Designing a helical minibinder against a hydrolase loop

A loop-rich site poses a mixed chemical problem. On this hydrolase, greasy side chains lie among polar groups and backbone atoms, so a binder must cover nonpolar surface without depriving the polar atoms of partners. Our binder is a three-helix protein of 92 residues.

Target sequence: MIYCFDIDGTICTLTFNSSYEKAQPFPEMLKKINSLYDEGHRIIFFTARGCTSGIDHTDLTLRQLEEWGVKYHELIMNRKPHYDLLVDDKAINVEDFKRATGLK

Starting binder: SRERYVREIQRLLRRGNRTVDRLQGYDVEEEIERLEDEINDIFEKLMDFQVNPEKFSDRELDRLFRELRRLLRRFERRAEEFLREERRRRHQ

The predicted pose of the binder on its target:
């Protein structure tokens, strides 16, 4: 399967005022993603970091993913728009994903 | 419940960041910068809660949420006043 994950609020805490360097990872979510990777699924990260400010946060984001030890195939930067709500037939919110996969 | 607290933290984060977005591109006053710093300090503690919930009592969480809501209201009020004044200057 191909999984596409957001970053902020999904695999790490949301931050105030684009202070992404202060984001703390969610360990159980990262373990689940690594399990999906090891089972042969393709893992994509898709983030809106920098979309409003125009600042490129690629180097920080790559460093964080490495430091957090998450396994993935692709990081997509600078292409995700800002939105308040996504309506999509292939979407699941974080809380429902946690319930469906047995995460706390 | 923990889930309820986490949802409230995320709601308050999105609320605060909406005002930050409105201020983007302006040289804001020192008071607004201080409010941003104070709000961020509270959110850093709430980030710790999201990762380590056992370290926090309900009493501590209630205190943090009350202070955060107070700061957010002041931040929003000061930002609105600042933006209104900036619009007036542009239309002189």
């Amino acid at each position: 399967m191909i999984y596409c994950f957001d970053i902020d609020g999904t695999i790490c805490t949301l931050t105030f005022n684009s202070s992404y360097e202060k984001a703390q990872p969610f360990p159980e979510m990262l373990k689940k993603i690594n399990s999906l990777y090891d089972e042969g699924h393709r893992i994509i990260f898709f983030t809106a970091r920098g979309c409003t400010s125009g600042i490129d946060h690629t180097d920080l984001t790559l460093r964080q993913l490495e430091e957090w030890g998450v396994k993935y195939h692709e990081l997509i930067m600078n292409r995700k728009p800002h939105y308040d709500l996504l309506v999509d037939d292939k979407a699941i919110n974080v809380e429902d994903f946690k319930r469906a996969t047995g995460l706390k | 419940s923990r889930e309820r607290y986490v949802r409230e933290i995320q709601r308050l984060l999105r609320r605060g960041n909406r005002t930050v977005d409105r201020l983007q591109g302006y040289d804001v006053e020192e008071e607004i910068e201080r409010l941003e710093d104070e709000i961020n300090d509270i959110f850093e503690k709430l980030m710790d809660f999201q990762v380590n919930p056992e370290k926090f009592s309900d009493r501590e969480l209630d205190r943090l949420f009350r202070e955060l809501r107070r700061l957010l209201r002041r931040f929003e009020r000061r930002a609105e006043e600042f933006l209104r004044e900036e619009r007036r200057r542009r239309h002189q």

Nothing here has been assayed: every structure and every effect on binding is a model's prediction.

At the start, binder residues L13, N17, V20, E36, I39, N40, F43 and F75 surround the target's F16. Binder E44 pairs with target K22, and binder Q24 reaches target T52 and S53. Each mutant is built on the incumbent, the best design so far, and compared with it. Swaps always refer to the binder.

1. When G16Y/M47T is introduced, the predicted complex is far weaker. In the incumbent, G16 on helix 1 only grazes target F16, while M47 on helix 2 rests against target T13 and K22. Tyrosine adds a large ring and threonine shortens the reach, but the mutant cannot be placed reliably on the target, so neither swap can be singled out. Both are dropped.

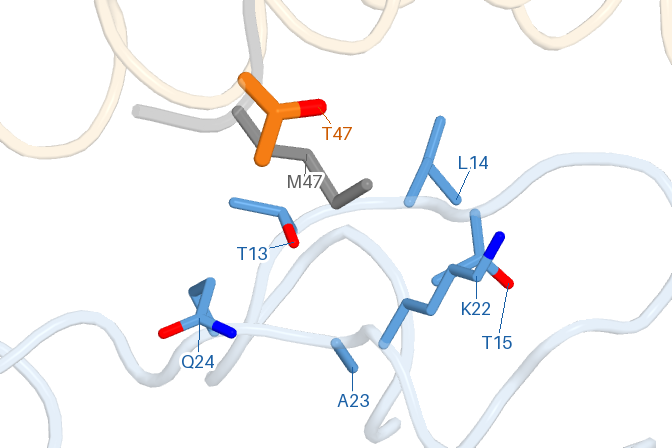
The M47T swap beside target T13, L14, T15, K22, A23 and Q24, with the old side chain gray, the new one orange and target residues blue. These views use one predicted model apiece and draw its polar contacts as dashes; only those that persist from model to model count as bonds in the text.

2. Predicted consequence of E44D: roughly preserved binding. Aspartate is one methylene shorter and no longer packs against target K22, but it keeps the salt bridge. Binder M47 also loses touch with K22, and binder F75 with target F16. The charge pair may matter more than the packing around it. The incumbent stays.

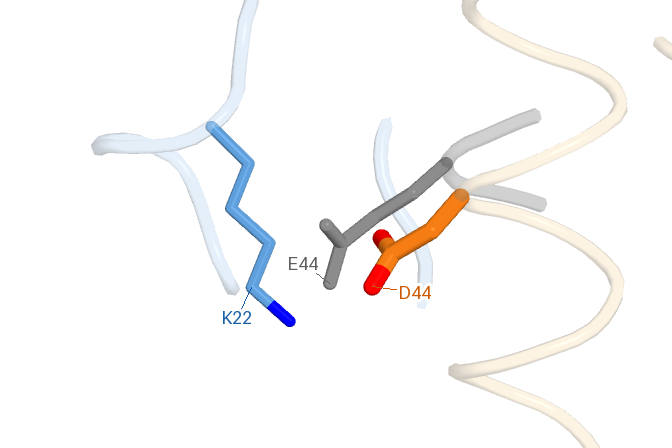
The E44D swap and target K22.

3. The F43H variant shows little change in predicted binding. On helix 2, phenylalanine lies against target F16, whereas histidine contacts target T15 and hydrogen-bonds to the backbone of target L14. Binder R18 gains a salt bridge with target D84, and binder L13 loses T15. New polar contacts plausibly offset the lost packing, and we keep F43.

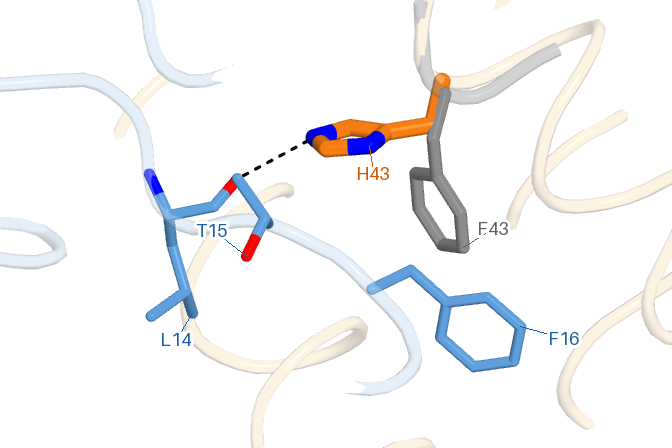
The F43H swap with target L14, T15 and F16.

4. With N40W, the modelled complex is weaker. Asparagine on helix 2 touches target F16; tryptophan does too, and adds packing on target K22 and a hydrogen bond to target S19. However, binder E44 and M47 stop packing on K22, and binder F75 leaves F16. The big ring seems to make its contacts at its neighbors' expense, and it is discarded.

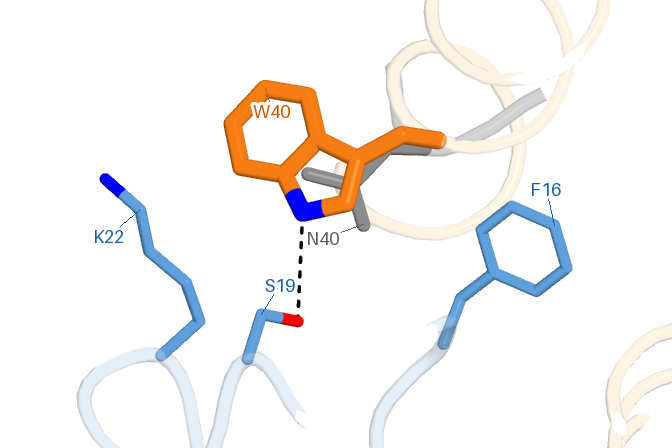
The N40W swap with target F16, S19 and K22.

5. Expected consequence of Q10N: strengthened binding. Both amides sit on helix 1 against target L14. The shorter one may fit more comfortably, but the unchanged contacts do not explain the gain. This mutant becomes the incumbent.

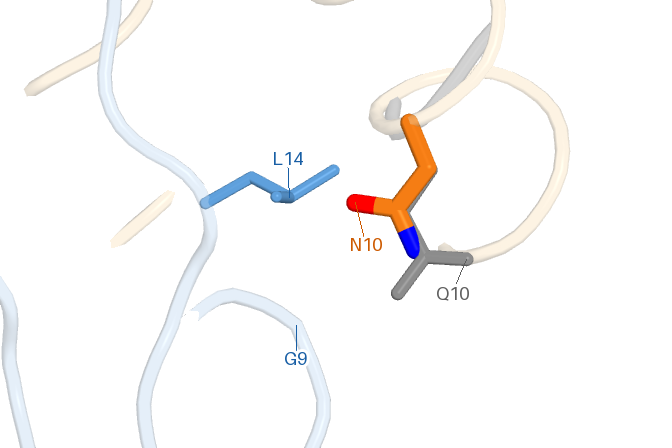
The Q10N swap near target G9 and L14.

6. The E29D variant binds about as well as the incumbent in the model. Neither acid makes a lasting contact with the target from this binder loop, and the charge is conserved. Binder Q24 stops packing on target T52, at no evident cost. E29 stays.

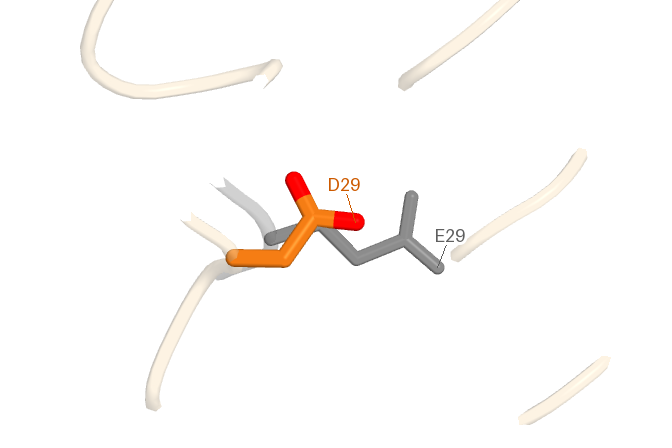
The E29D swap, with no target residue near enough to draw.

7. When E44Q is introduced, the computed complex is weaker. Glutamine still packs on target K22 but cannot form the salt bridge. Binder M47 loses K22, while binder D48 gains a hydrogen bond to target Q24 and binder Q50 reaches target F26. Compare E44D, which keeps the charge, gives up packing and holds level: the negative charge appears to be what counts. We retain E44.

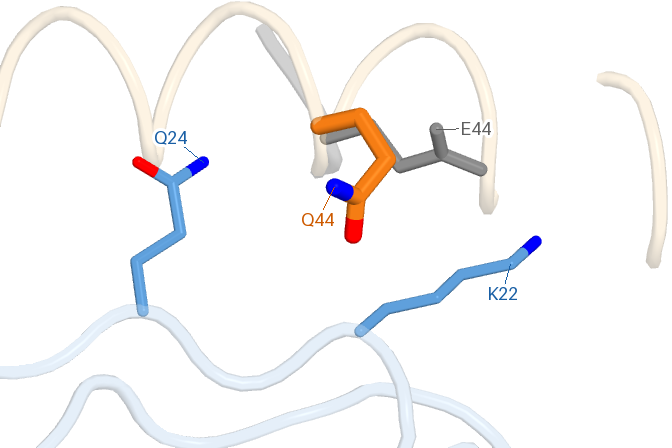
The E44Q swap with target K22 and Q24.

8. Predicted consequence of L13W: greatly weakened binding. Leucine on helix 1 spans target L14, T15 and F16. Tryptophan keeps the first two but loses F16, and it hydrogen-bonds to the T15 backbone, which binder N17 ceases to do. Binder N40 also loses F16, and binder M47 loses target K22. New outlying contacts, binder E3 with target R99 and binder V51 with target F26, do not compensate. The rigid indole is probably too bulky here, and the swap is dropped.

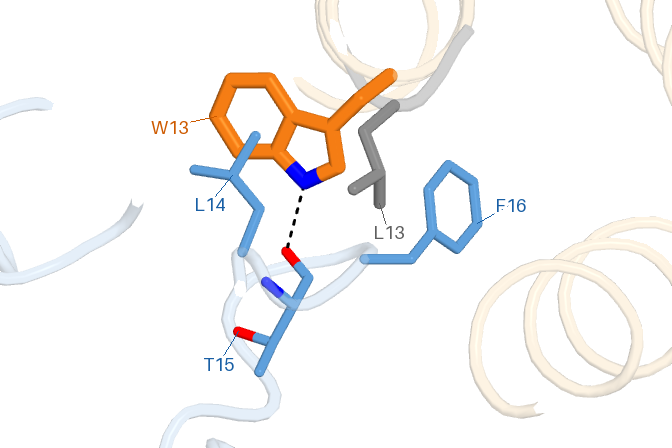
The L13W swap with target L14, T15 and F16.

9. The L13M variant shows improved predicted binding. Methionine touches the same three target residues as leucine, L14, T15 and F16, so the contacts alone give no reason. An unbranched, flexible chain may follow the loop more closely than leucine or tryptophan can. M13 joins N10 in the new incumbent.

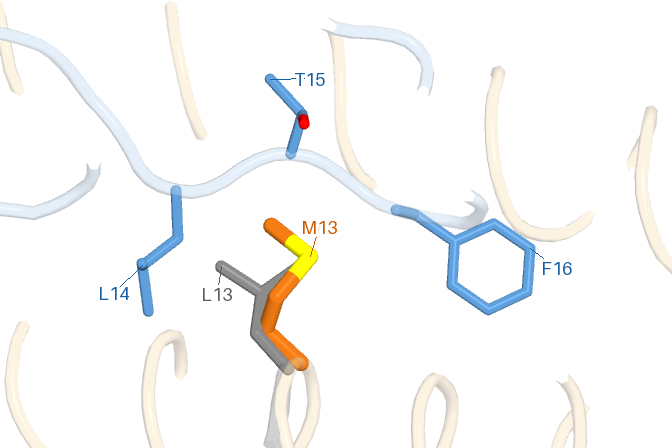
The L13M swap with target L14, T15 and F16.

10. With Q24V/F75Y, the modelled complex is about as tight as before. In the incumbent, binder loop residue Q24 leans on target S53; the shorter valine only brushes T52 and S53. On helix 3, tyrosine meets target F16 as phenylalanine does, with no new bond to the target from its hydroxyl. Neither swap is kept.

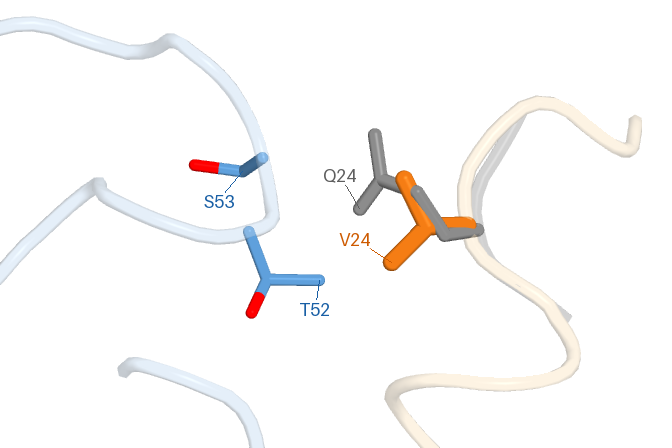
The Q24V swap with target T52 and S53.

11. Computed consequence of D58P: essentially preserved binding. Proline removes a charge and restricts the backbone in helix 3, but neither residue engages the target steadily, which may be why it matters so little. The incumbent stands.

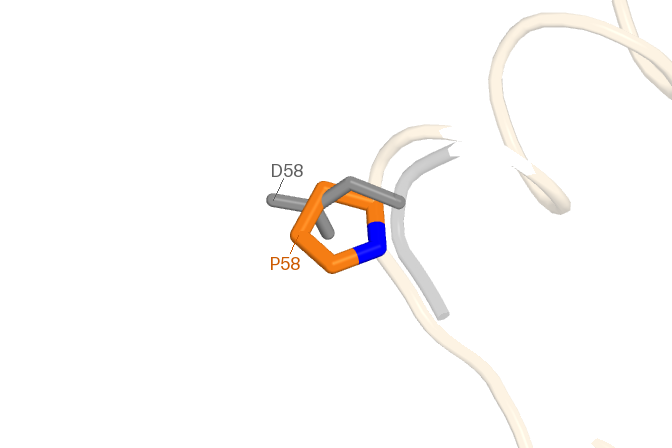
The D58P swap, with no target residue within drawing range.

12. The Q24V variant, now on its own, shows much the same predicted binding. Again, packing on target S53 gives way to a glancing touch of T52 and S53. This contact seems dispensable, and the result suggests that F75Y was hiding no large effect in mutant 10. Binder Q24 remains.

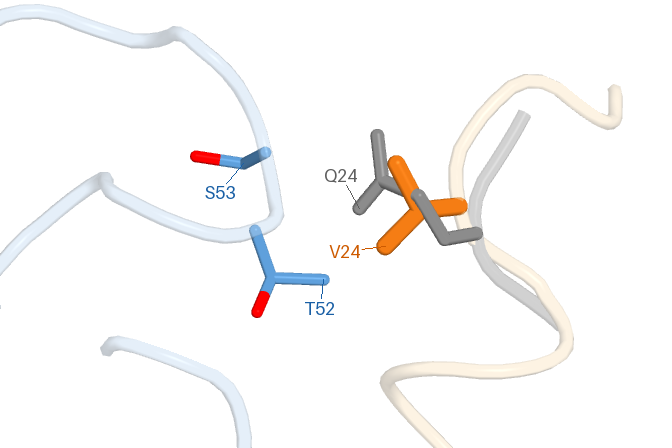
The Q24V swap alone, beside target T52 and S53.

13. When R2Y/N40Q is introduced, the predicted complex is tighter. Position 2 on helix 1 has no steady target contact with either side chain. Q40 keeps the packing on target F16 and, one methylene longer than asparagine, hydrogen-bonds to target S19. Binder R7 gains a salt bridge with target E95, and binder Q24 a hydrogen bond to the backbone of target T52. Tryptophan at 40 also reaches S19, so that bond is no guarantee; glutamine may help by making it without crowding. Since neither swap is tested alone, the credit goes to the pair, and both enter the incumbent.

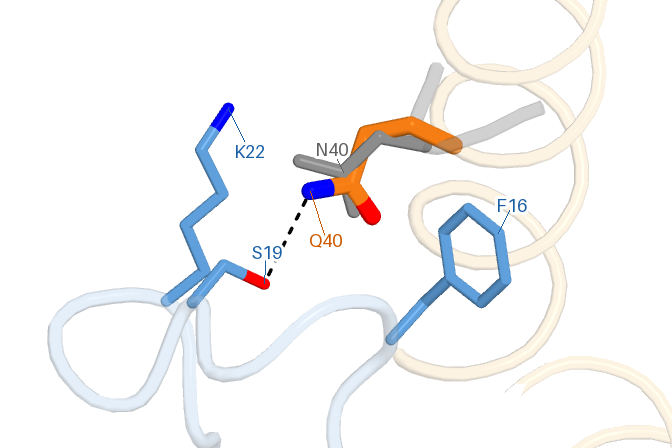
The N40Q swap with target F16, S19 and K22.

14. Expected consequence of V20I/Q24Y: binding largely preserved. Isoleucine on helix 1 covers target F16 and N17 just as valine does. Tyrosine shifts the packing and backbone hydrogen bond of binder position 24 from target T52 to S53. This looks like an even exchange, and neither swap is adopted.

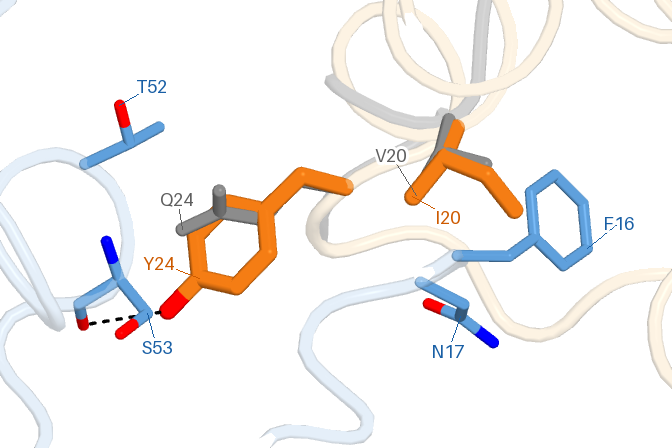
The V20I/Q24Y swaps with target F16, N17, T52 and S53.

15. The R7K variant leaves modelled binding about where it was. Arginine on helix 1 packs and forms a salt bridge with target E95. Lysine holds no steady contact, and binder E3 comes close to the like-charged E95. Unlike the bridge to target K22, this one appears to contribute little. R7 stays.

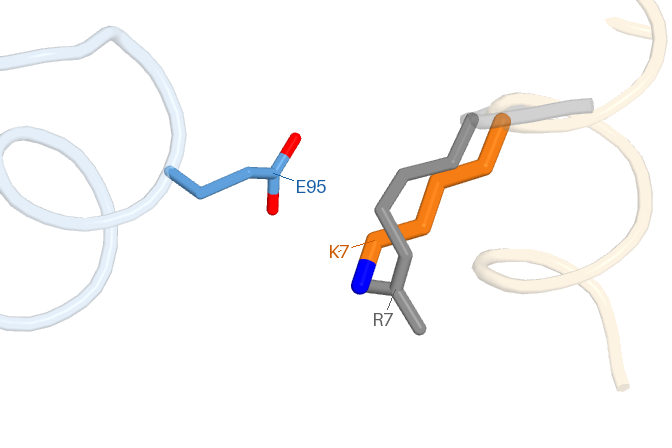
The R7K swap and target E95.

16. When Q24M is introduced, the predicted complex is scarcely different. Methionine packs on target T52 and S53 but gives up glutamine's hydrogen bond to the T52 backbone. As with valine and tyrosine, this binder loop position seems tolerant, and the incumbent is unchanged.

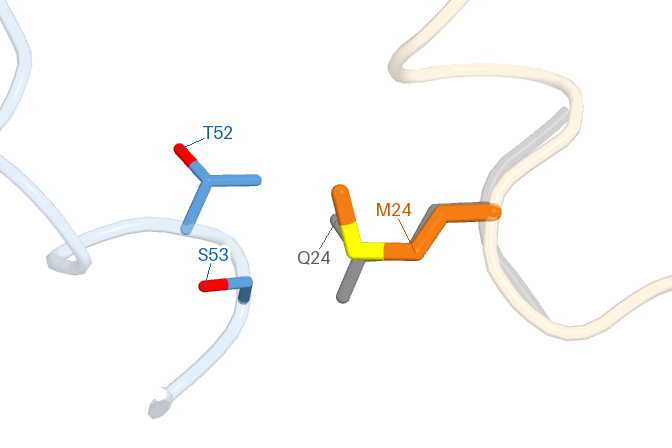
The Q24M swap with target T52 and S53.

The best design overall is mutant 13, which carries R2Y/Q10N/L13M/N40Q. It is predicted to bind far better than the starting design, and its interface is modelled with confidence.

Final binder: SYERYVREINRLMRRGNRTVDRLQGYDVEEEIERLEDEIQDIFEKLMDFQVNPEKFSDRELDRLFRELRRLLRRFERRAEEFLREERRRRHQ

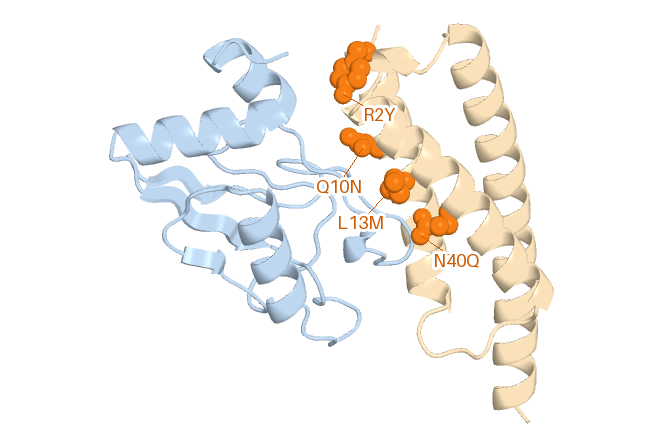
The whole final complex, with the target pale blue, the binder pale orange and side chains that differ from the start shown as orange spheres.

What does this target want? The predictions favor a close, largely nonpolar fit around its loop from L14 to F16. Binder M13, N17, V20, I39, Q40 and F43 enclose target F16, with binder N17 also hydrogen-bonding to the loop's backbone and binder M47 and Q50 covering target T13. They favor a short amide at binder position 10, flexible methionine at 13, and an acid of either length at 44 to meet target K22. Glutamine at 40, reaching target S19, is supported only in company with Y2.

The predictions argue against tryptophan at binder position 13 or 40, against neutralizing 44, and against the G16Y/M47T pair. Binder positions 7, 24, 29, 43 and 58 accept the swaps tried with little change. Above all, the models favor side chains that fit the target loop while leaving their neighbors' contacts intact.